# Mutations in a nanobody against VirB7

The target is the type IV secretion system putative lipoprotein VirB7 from Mucispirillum.

Target sequence: MKKIILLILILFTVSACQSRMDVTDELKKTDGKIYHLTAPYKNTEITITFSGNRFSGFAGVNNYFGNIEINDNKIVITDIGRTRMGGPANIMKIEEDYIKSLQASNKLSVSNKELRIGDLKFIEK

Starting nanobody (both chains numbered sequentially): QVQLVESGGGLVQAGGSLRLACIASGRTSSIKLIAWFRQAPGKEREFVAAIKLKNGYTYYGESVKGRFTISRDNAKNTVYLQMNRLKPEDTAVYFCAAAEELPPNRFMAENFDFWGQGTQVTVSS

In silico complex, binder last:
Amino acid sequence: MKKIILLILILFTVSACQSRMDVTDELKKTDGKIYHLTAPYKNTEITITFSGNRFSGFAGVNNYFGNIEINDNKIVITDIGRTRMGGPANIMKIEEDYIKSLQASNKLSVSNKELRIGDLKFIEK
Amino acid sequence: QVQLVESGGGLVQAGGSLRLACIASGRTSSIKLIAWFRQAPGKEREFVAAIKLKNGYTYYGESVKGRFTISRDNAKNTVYLQMNRLKPEDTAVYFCAAAEELPPNRFMAENFDFWGQGTQVTVSS
């Protein structure tokens, strides 16, 4: 009886250190930098800039803005506001698709000058 | 230096049309964006329309999209604003403005480097 109880207590005293990506730290790397979209939409003028948990940019026709929340090491974008300007129909379509993709994203990472938000890729310039 | 001179303002009845011209002179090779703004008495300047000189893409404020058309004359450094179906609410001083940069917060008056003197448009009842 004594040996079984002691064995159970010993099994949980050693753990491997596990390095993981902290989304809060990744977001801080972006602060104040201007990122230009490179994928999946090519030859756009789409930009994003973060200041703390707030972001803003140009979506192709309209200026846009919103906030990031972080839950369980994932991003959550709840609201995106836009101006209501008109522009070329093809650019307005890309803008709508970009905003939908941005709002649906739950991952964010930075490597060198590349920012990734879900499937969206940006370069710092 | 860049100089911008507007012309074509005047008095017109509601439902009528006017065509404004903006002639750019001086060191114009660095200009990326030409826009029209307007200011009614007691109001802030309002974005009306813009044209990107590199690709000819056009952009319109919410209140004028579908009624106004911005265009350029490739040979003459001239940008036009065709104003159709004019309303009394379109009464304002109209300003031509030029920008050397495409900033993240586009179509904001503070992002334009050069301004014309303005031309009065008055739309009667």
């Amino acid at each position: 009886m004594k040996k079984i109880i002691l064995l159970i207590l010993i099994l949980f005293t050693v753990s491997a250190c596990q390095s993981r990506m902290d989304v809060t730290d990744e977001l801080k790397k972006t602060d104040g930098k201007i990122y230009h979209l490179t994928a999946p939409y090519k030859n756009t003028e789409i930009t994003i800039t973060f200041s703390g948990n707030r972001f803003s940019g140009f979506a192709g026709v309209n200026n846009y803005f919103g906030n990031i929340e972080i839950n369980d090491n994932k991003i959550v974008i709840t609201d995106i506001g836009r101006t209501r300007m008109g522009g070329p129909a093809n650019i307005m379509k890309i803008e709508e698709d970009y905003i939908k993709s941005l709002q649906a994203s739950n991952k964010l990472s930075v490597s060198n000058k590349e920012l990734r938000i879900g499937d969206l890729k940006f370069i710092e310039k | 230096q860049v100089q911008l001179v507007e012309s074509g303002g005047g008095l017109v009845q509601a439902g009528g049309s006017l065509r404004l011209a903006c002639i750019a002179s001086g060191r114009t090779s660095s200009i990326k964006l030409i826009a029209w703004f307007r200011q009614a008495p007691g109001k802030e300047r309002e974005f009306v329309a813009a044209i990107k000189l590199k690709n000819g893409y056009t952009y319109y404020g919410e209140s004028v999209k579908g009624r106004f058309t911005i265009s350029r004359d490739n040979a003459k450094n001239t940008v036009y604003l065709q104003m159709n179906r004019l309303k009394p609410e379109d009464t304002a001083v109209y300003f031509c403005a030029a920008a050397e940069e495409l900033p993240p917060n586009r179509f904001m008056a503070e992002n334009f480097d050069f301004w014309g003197q303005g031309t009065q448009v008055t739309v009667s009842s």

All structures and binding effects are predictions, not measurements, and may be mistaken.

## Step 1: Y59G

Y59G removes a CDR2 side chain that rests against target V61 and P88. The modelled interaction gets much weaker, and no reliable binding pose emerges. Glycine probably leaves this nonpolar patch uncovered and may loosen the backbone. The starting design remains the running best.

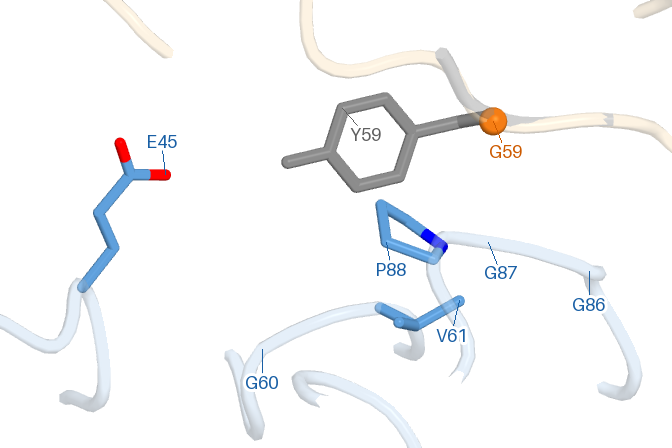
Y59G on the earlier pose near target V61 and P88, with the old side chain gray, the new residue orange and target residues blue. Dashes in these pictures mark polar contacts in a single prediction; the text counts only contacts that most of the models share.

## Step 2: Y57W/Y59V

Y57W/Y59V changes two CDR2 tyrosines: Y57 contacts target P88 and I91, and Y59 contacts target V61 and P88. The variant is predicted to bind far worse and has no dependable pose. Valine may be too short or tryptophan too bulky, but their effects cannot be separated.

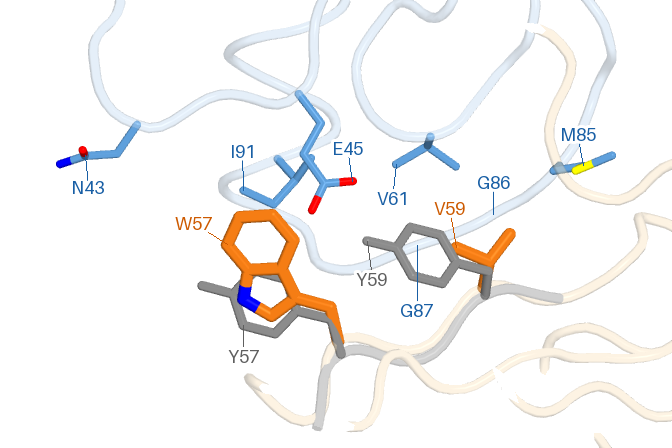
Y57W/Y59V with target V61, M85, G86 and I91.

## Step 3: Y59R/N105Q

Y59R/N105Q replaces the tyrosine over target V61 and P88, along with a CDR3 asparagine that grazes target N63. The pair underperforms badly in silico, leaving the binding mode uncertain. Flexible, charged arginine is probably a poor substitute for a ring on a nonpolar surface, though glutamine may contribute.

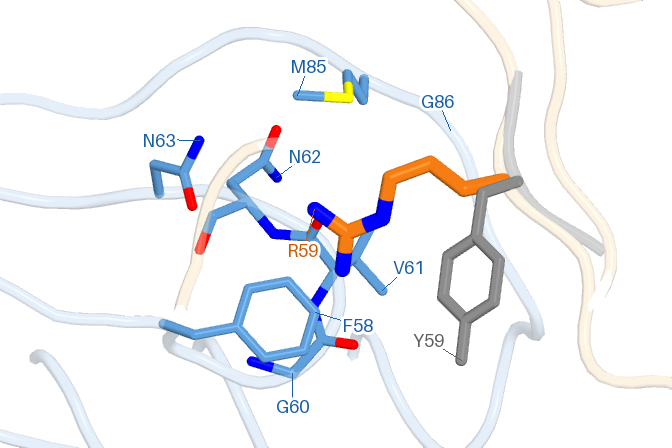
Y59R on the earlier pose near target G60, V61 and M85.

## Step 4: N105I/F107Y

N105I/F107Y alters CDR3, where N105 grazes target N63 and F107 lies against target F58 and M85. The modelled interaction gets much stronger, and this variant becomes the running best.

I105 settles against target S56 and G57. Y107 keeps the phenylalanine's contacts, reaches target V61 and hydrogen-bonds to its backbone, presumably through the added hydroxyl. Binder P104 also gains packing and a backbone hydrogen bond with target T47. The loop appears to sit more snugly on the target's strands, although neither mutation can be credited alone.

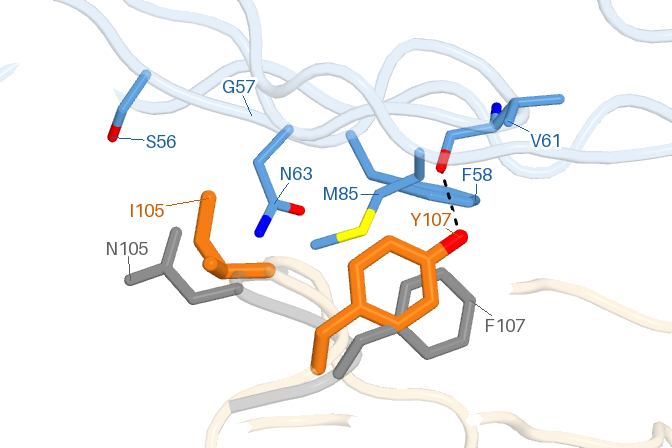
N105I/F107Y with target S56, G57, F58, V61 and M85.

## Step 5: L102V

L102V shortens a CDR3 residue that only brushes target E45. The mutation is predicted to impair binding severely and is dropped. V102 has no persistent target contact, but so small a loss hardly explains the result. Valine's branching near the backbone may disturb the loop's shape.

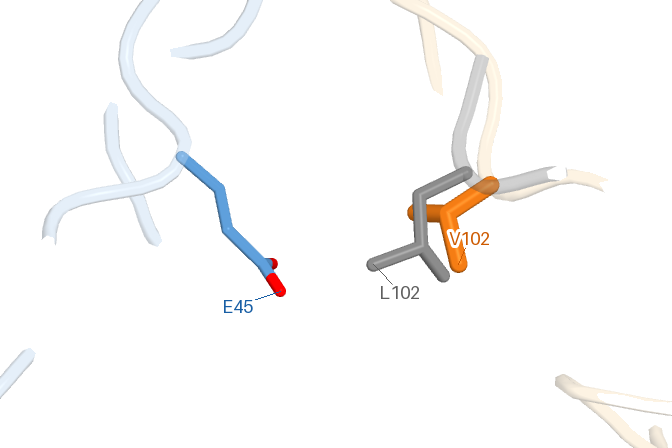
L102V with target E45.

## Step 6: I105G/Y107L

I105G/Y107L replaces the CDR3 isoleucine on target S56 and G57 and the tyrosine on target F58, V61 and M85. Predicted binding is far worse.

G105 makes a backbone hydrogen bond to target N63, while L107 only skims target M85. Binder P104 gains contact with target F58 but loses target I34 and T47. Removing both larger side chains likely lets the loop slip.

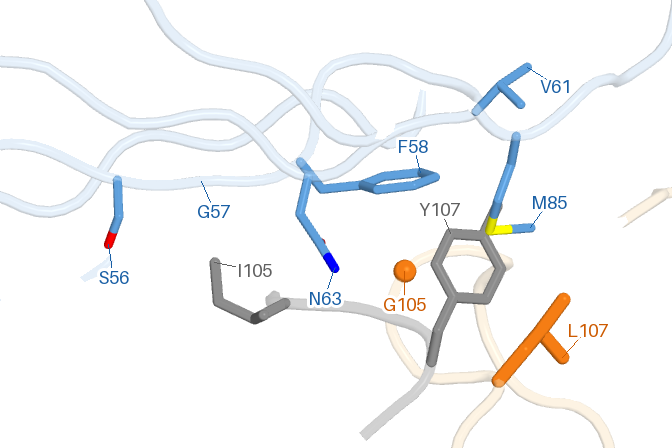
I105G/Y107L with target S56, G57, F58, N63 and M85.

## Step 7: Y57I/Y59R

Y57I/Y59R exchanges the CDR2 rings that cover target V61, P88 and I91. The design underperforms the running best by a wide margin in silico, and its placement is unreliable. Losing both rings probably removes much of the packing around target P88, though the share due to Y57I is unknown.

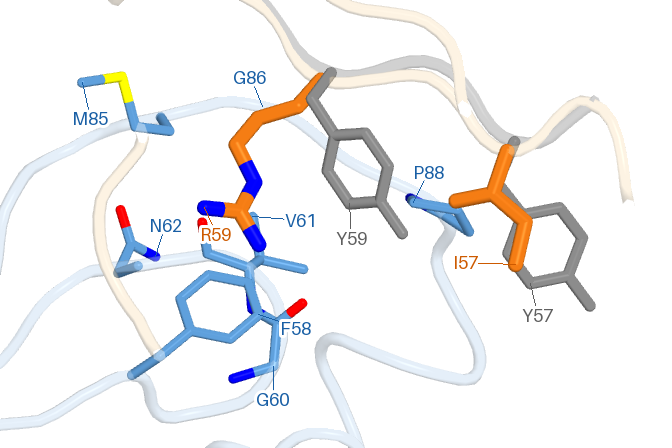
Y57I/Y59R on the earlier pose near target V61, M85 and P88.

## Step 8: T58V/L102H

T58V/L102H changes two peripheral residues: T58 in CDR2 lightly touches target G86, G87 and P88, and L102 brushes target E45. The modelled interaction gets weaker, so neither mutation is kept.

Both new residues retain those light contacts. Binder Y59 gains target G87 and binder I105 gains target N63, but binder Y107 loses its packing and hydrogen bond with target V61. That indirect loss may outweigh the gains.

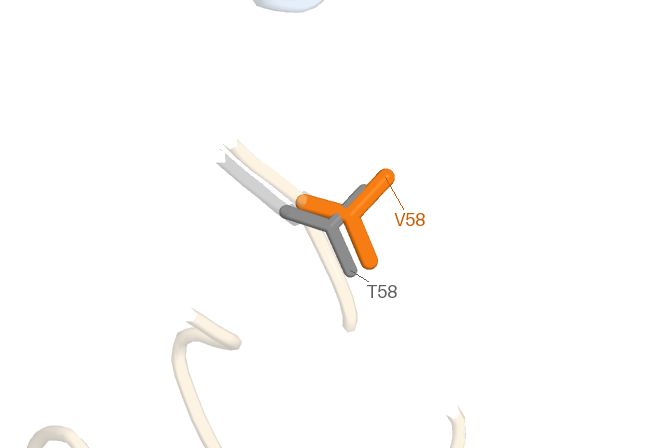
T58V, with no target residue close enough to be drawn.

## Step 9: R106P/Y107F

R106P/Y107F changes adjacent CDR3 residues. R106 lies against target E45 and F58, forms a salt bridge with that glutamate and makes a backbone hydrogen bond to target N63. Y107 contacts target F58, V61 and M85.

The variant is predicted to bind far worse, with no credible pose. Proline removes the charge and constrains the backbone, while phenylalanine lacks the hydroxyl. Because the starting design holds a pose with F107, proline is the likelier cause.

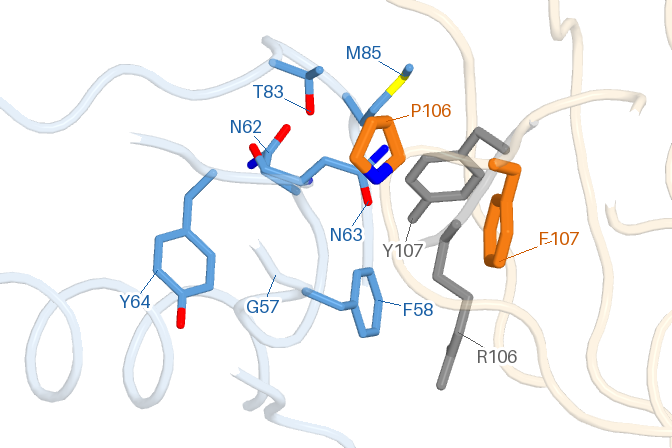
R106P/Y107F on the earlier pose near target F58, N63 and M85.

## Step 10: T58I/Y59P

T58I/Y59P replaces the CDR2 threonine beside target G86 to P88 and the tyrosine on target V61 and P88. Together they are predicted to impair binding greatly, and no trustworthy pose is found. Beyond removing the ring, proline may distort the backbone next to binder Y60, which hydrogen-bonds to target G86. Isoleucine's role is unresolved.

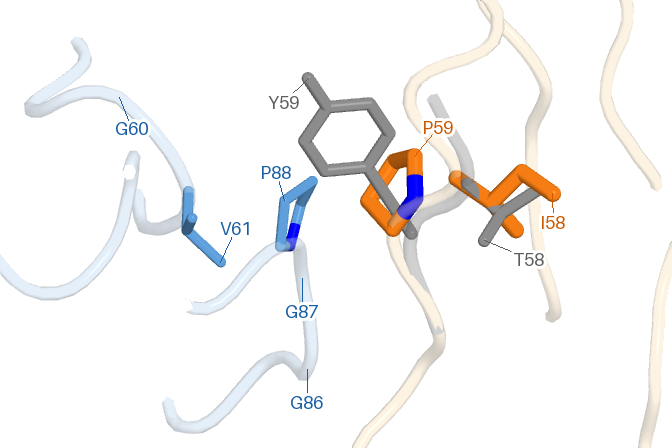
T58I/Y59P on the earlier pose near target V61, G86, G87 and P88.

## Step 11: T58N/R106N

T58N/R106N changes the threonine at the edge of the target's G86 loop and the arginine paired with target E45. The modelled interaction becomes much weaker and lacks a well-defined pose. Short, neutral asparagine cannot reproduce arginine's salt bridge or reach, which is a plausible cause, although T58N may also matter.

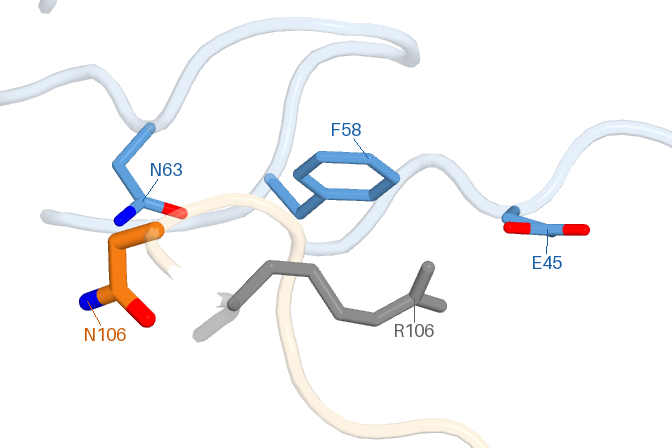
R106N on the earlier pose near target E45, F58 and N63.

## Step 12: K32E

K32E reverses the charge of a CDR1 residue with no lasting target contact. It outperforms the running best in silico and is carried forward. E32 also makes no lasting contact, so the contacts do not explain the gain. Longer-range electrostatics or a change in loop conformation could be responsible.

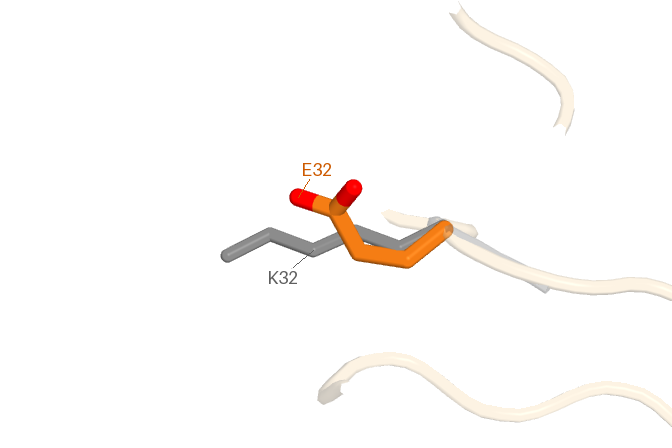
K32E, with no target residue close enough to be drawn.

## Step 13: T58A/P103G

T58A/P103G trims the CDR2 threonine that skims target G86 to P88 and replaces a CDR3 proline with no steady target contact. The pair is predicted to improve binding and joins the running best.

A58 skims the same residues and G103 stays off the target, leaving no direct explanation. Glycine might let CDR3 settle more easily, but neither mutation is tested alone.

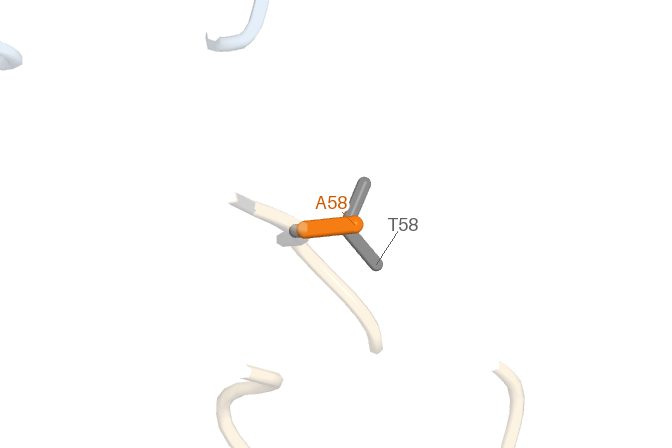
T58A, with no target residue close enough to be drawn.

## Step 14: Y59M

Y59M substitutes a flexible nonpolar chain for the CDR2 ring on target V61 and P88. This variant is predicted to bind far worse than the running best.

M59 only grazes target G86. Binder R106 also loses its packing against target E45, and binder Y107 its packing against target V61. Hydrophobicity alone seems insufficient: the tyrosine's broad, rigid shape may help position CDR3 as well.

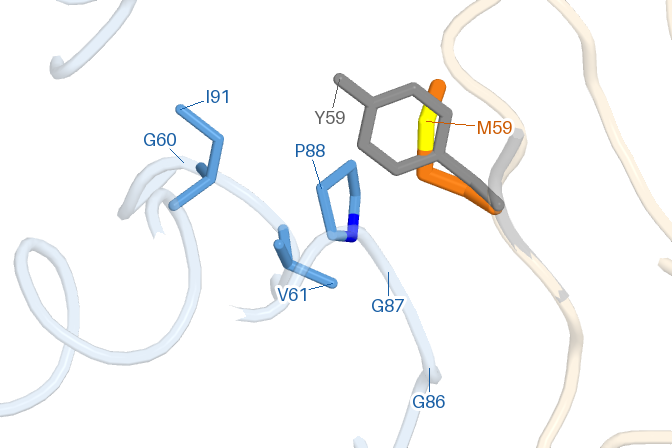
Y59M with target V61, G86, G87 and P88.

## Step 15: P104E/Y107M

P104E/Y107M changes two CDR3 residues. P104 sits against target I34 and T47, and its backbone hydrogen-bonds to target T47 and F58. Y107 contacts target F58, V61 and M85. The variant strongly underperforms in silico and is discarded.

E104 keeps only target I34, and M107 only target M85. Binder I105 gains target N63 but loses target S56, and binder R106 loses its packing against target E45. Replacing two rings with flexible chains probably unseats the loop.

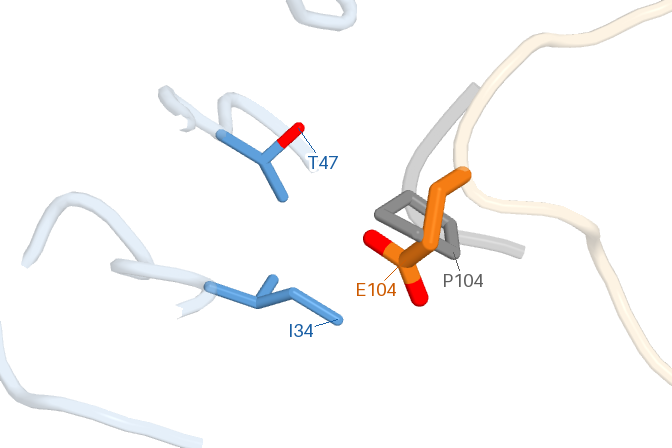
P104E with target I34 and T47.

## Resulting design

The best design carries K32E/T58A/P103G/N105I/F107Y. It is predicted to bind far better than the starting nanobody, and its interface is modelled with confidence.

Final sequence: QVQLVESGGGLVQAGGSLRLACIASGRTSSIELIAWFRQAPGKEREFVAAIKLKNGYAYYGESVKGRFTISRDNAKNTVYLQMNRLKPEDTAVYFCAAAEELGPIRYMAENFDFWGQGTQVTVSS

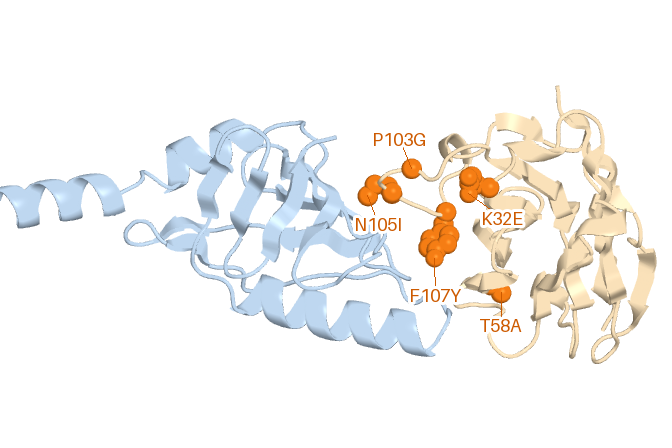
The final complex, with the target pale blue, the binder pale orange and side chains that differ from the start as orange spheres.

## What the predictions favor

On the nonpolar patch formed by target V61, P88 and I91, the predictions favor binder tyrosines at 57 and 59. The evidence is clearest for Y59, where glycine and methionine each sharply weaken modelled binding. Y57 is changed only alongside it.

Across the target's strands, they favor a CDR3 with rigid P104 on target I34 and T47, nonpolar I105 on target S56 and G57, and long, positive R106 at target E45. Binder Y107 supplies a ring for target F58 and M85 and a hydroxyl for the backbone of target V61. These preferences all come from paired mutations.

Other modelled contacts persist but go untested. Binder K52 forms a salt bridge with target E45. In the framework, F47 rests on target M85, Y60 bonds to the backbone of target G86, and E62 and K65 engage target R84.

Outside the main contacts, the predictions favor binder E32 and the combination of A58 and G103, for unclear reasons. They argue against replacing the interface rings with small or flexible residues, removing the charge at binder position 106, and shortening binder L102 to valine, even though that leucine hardly meets the target.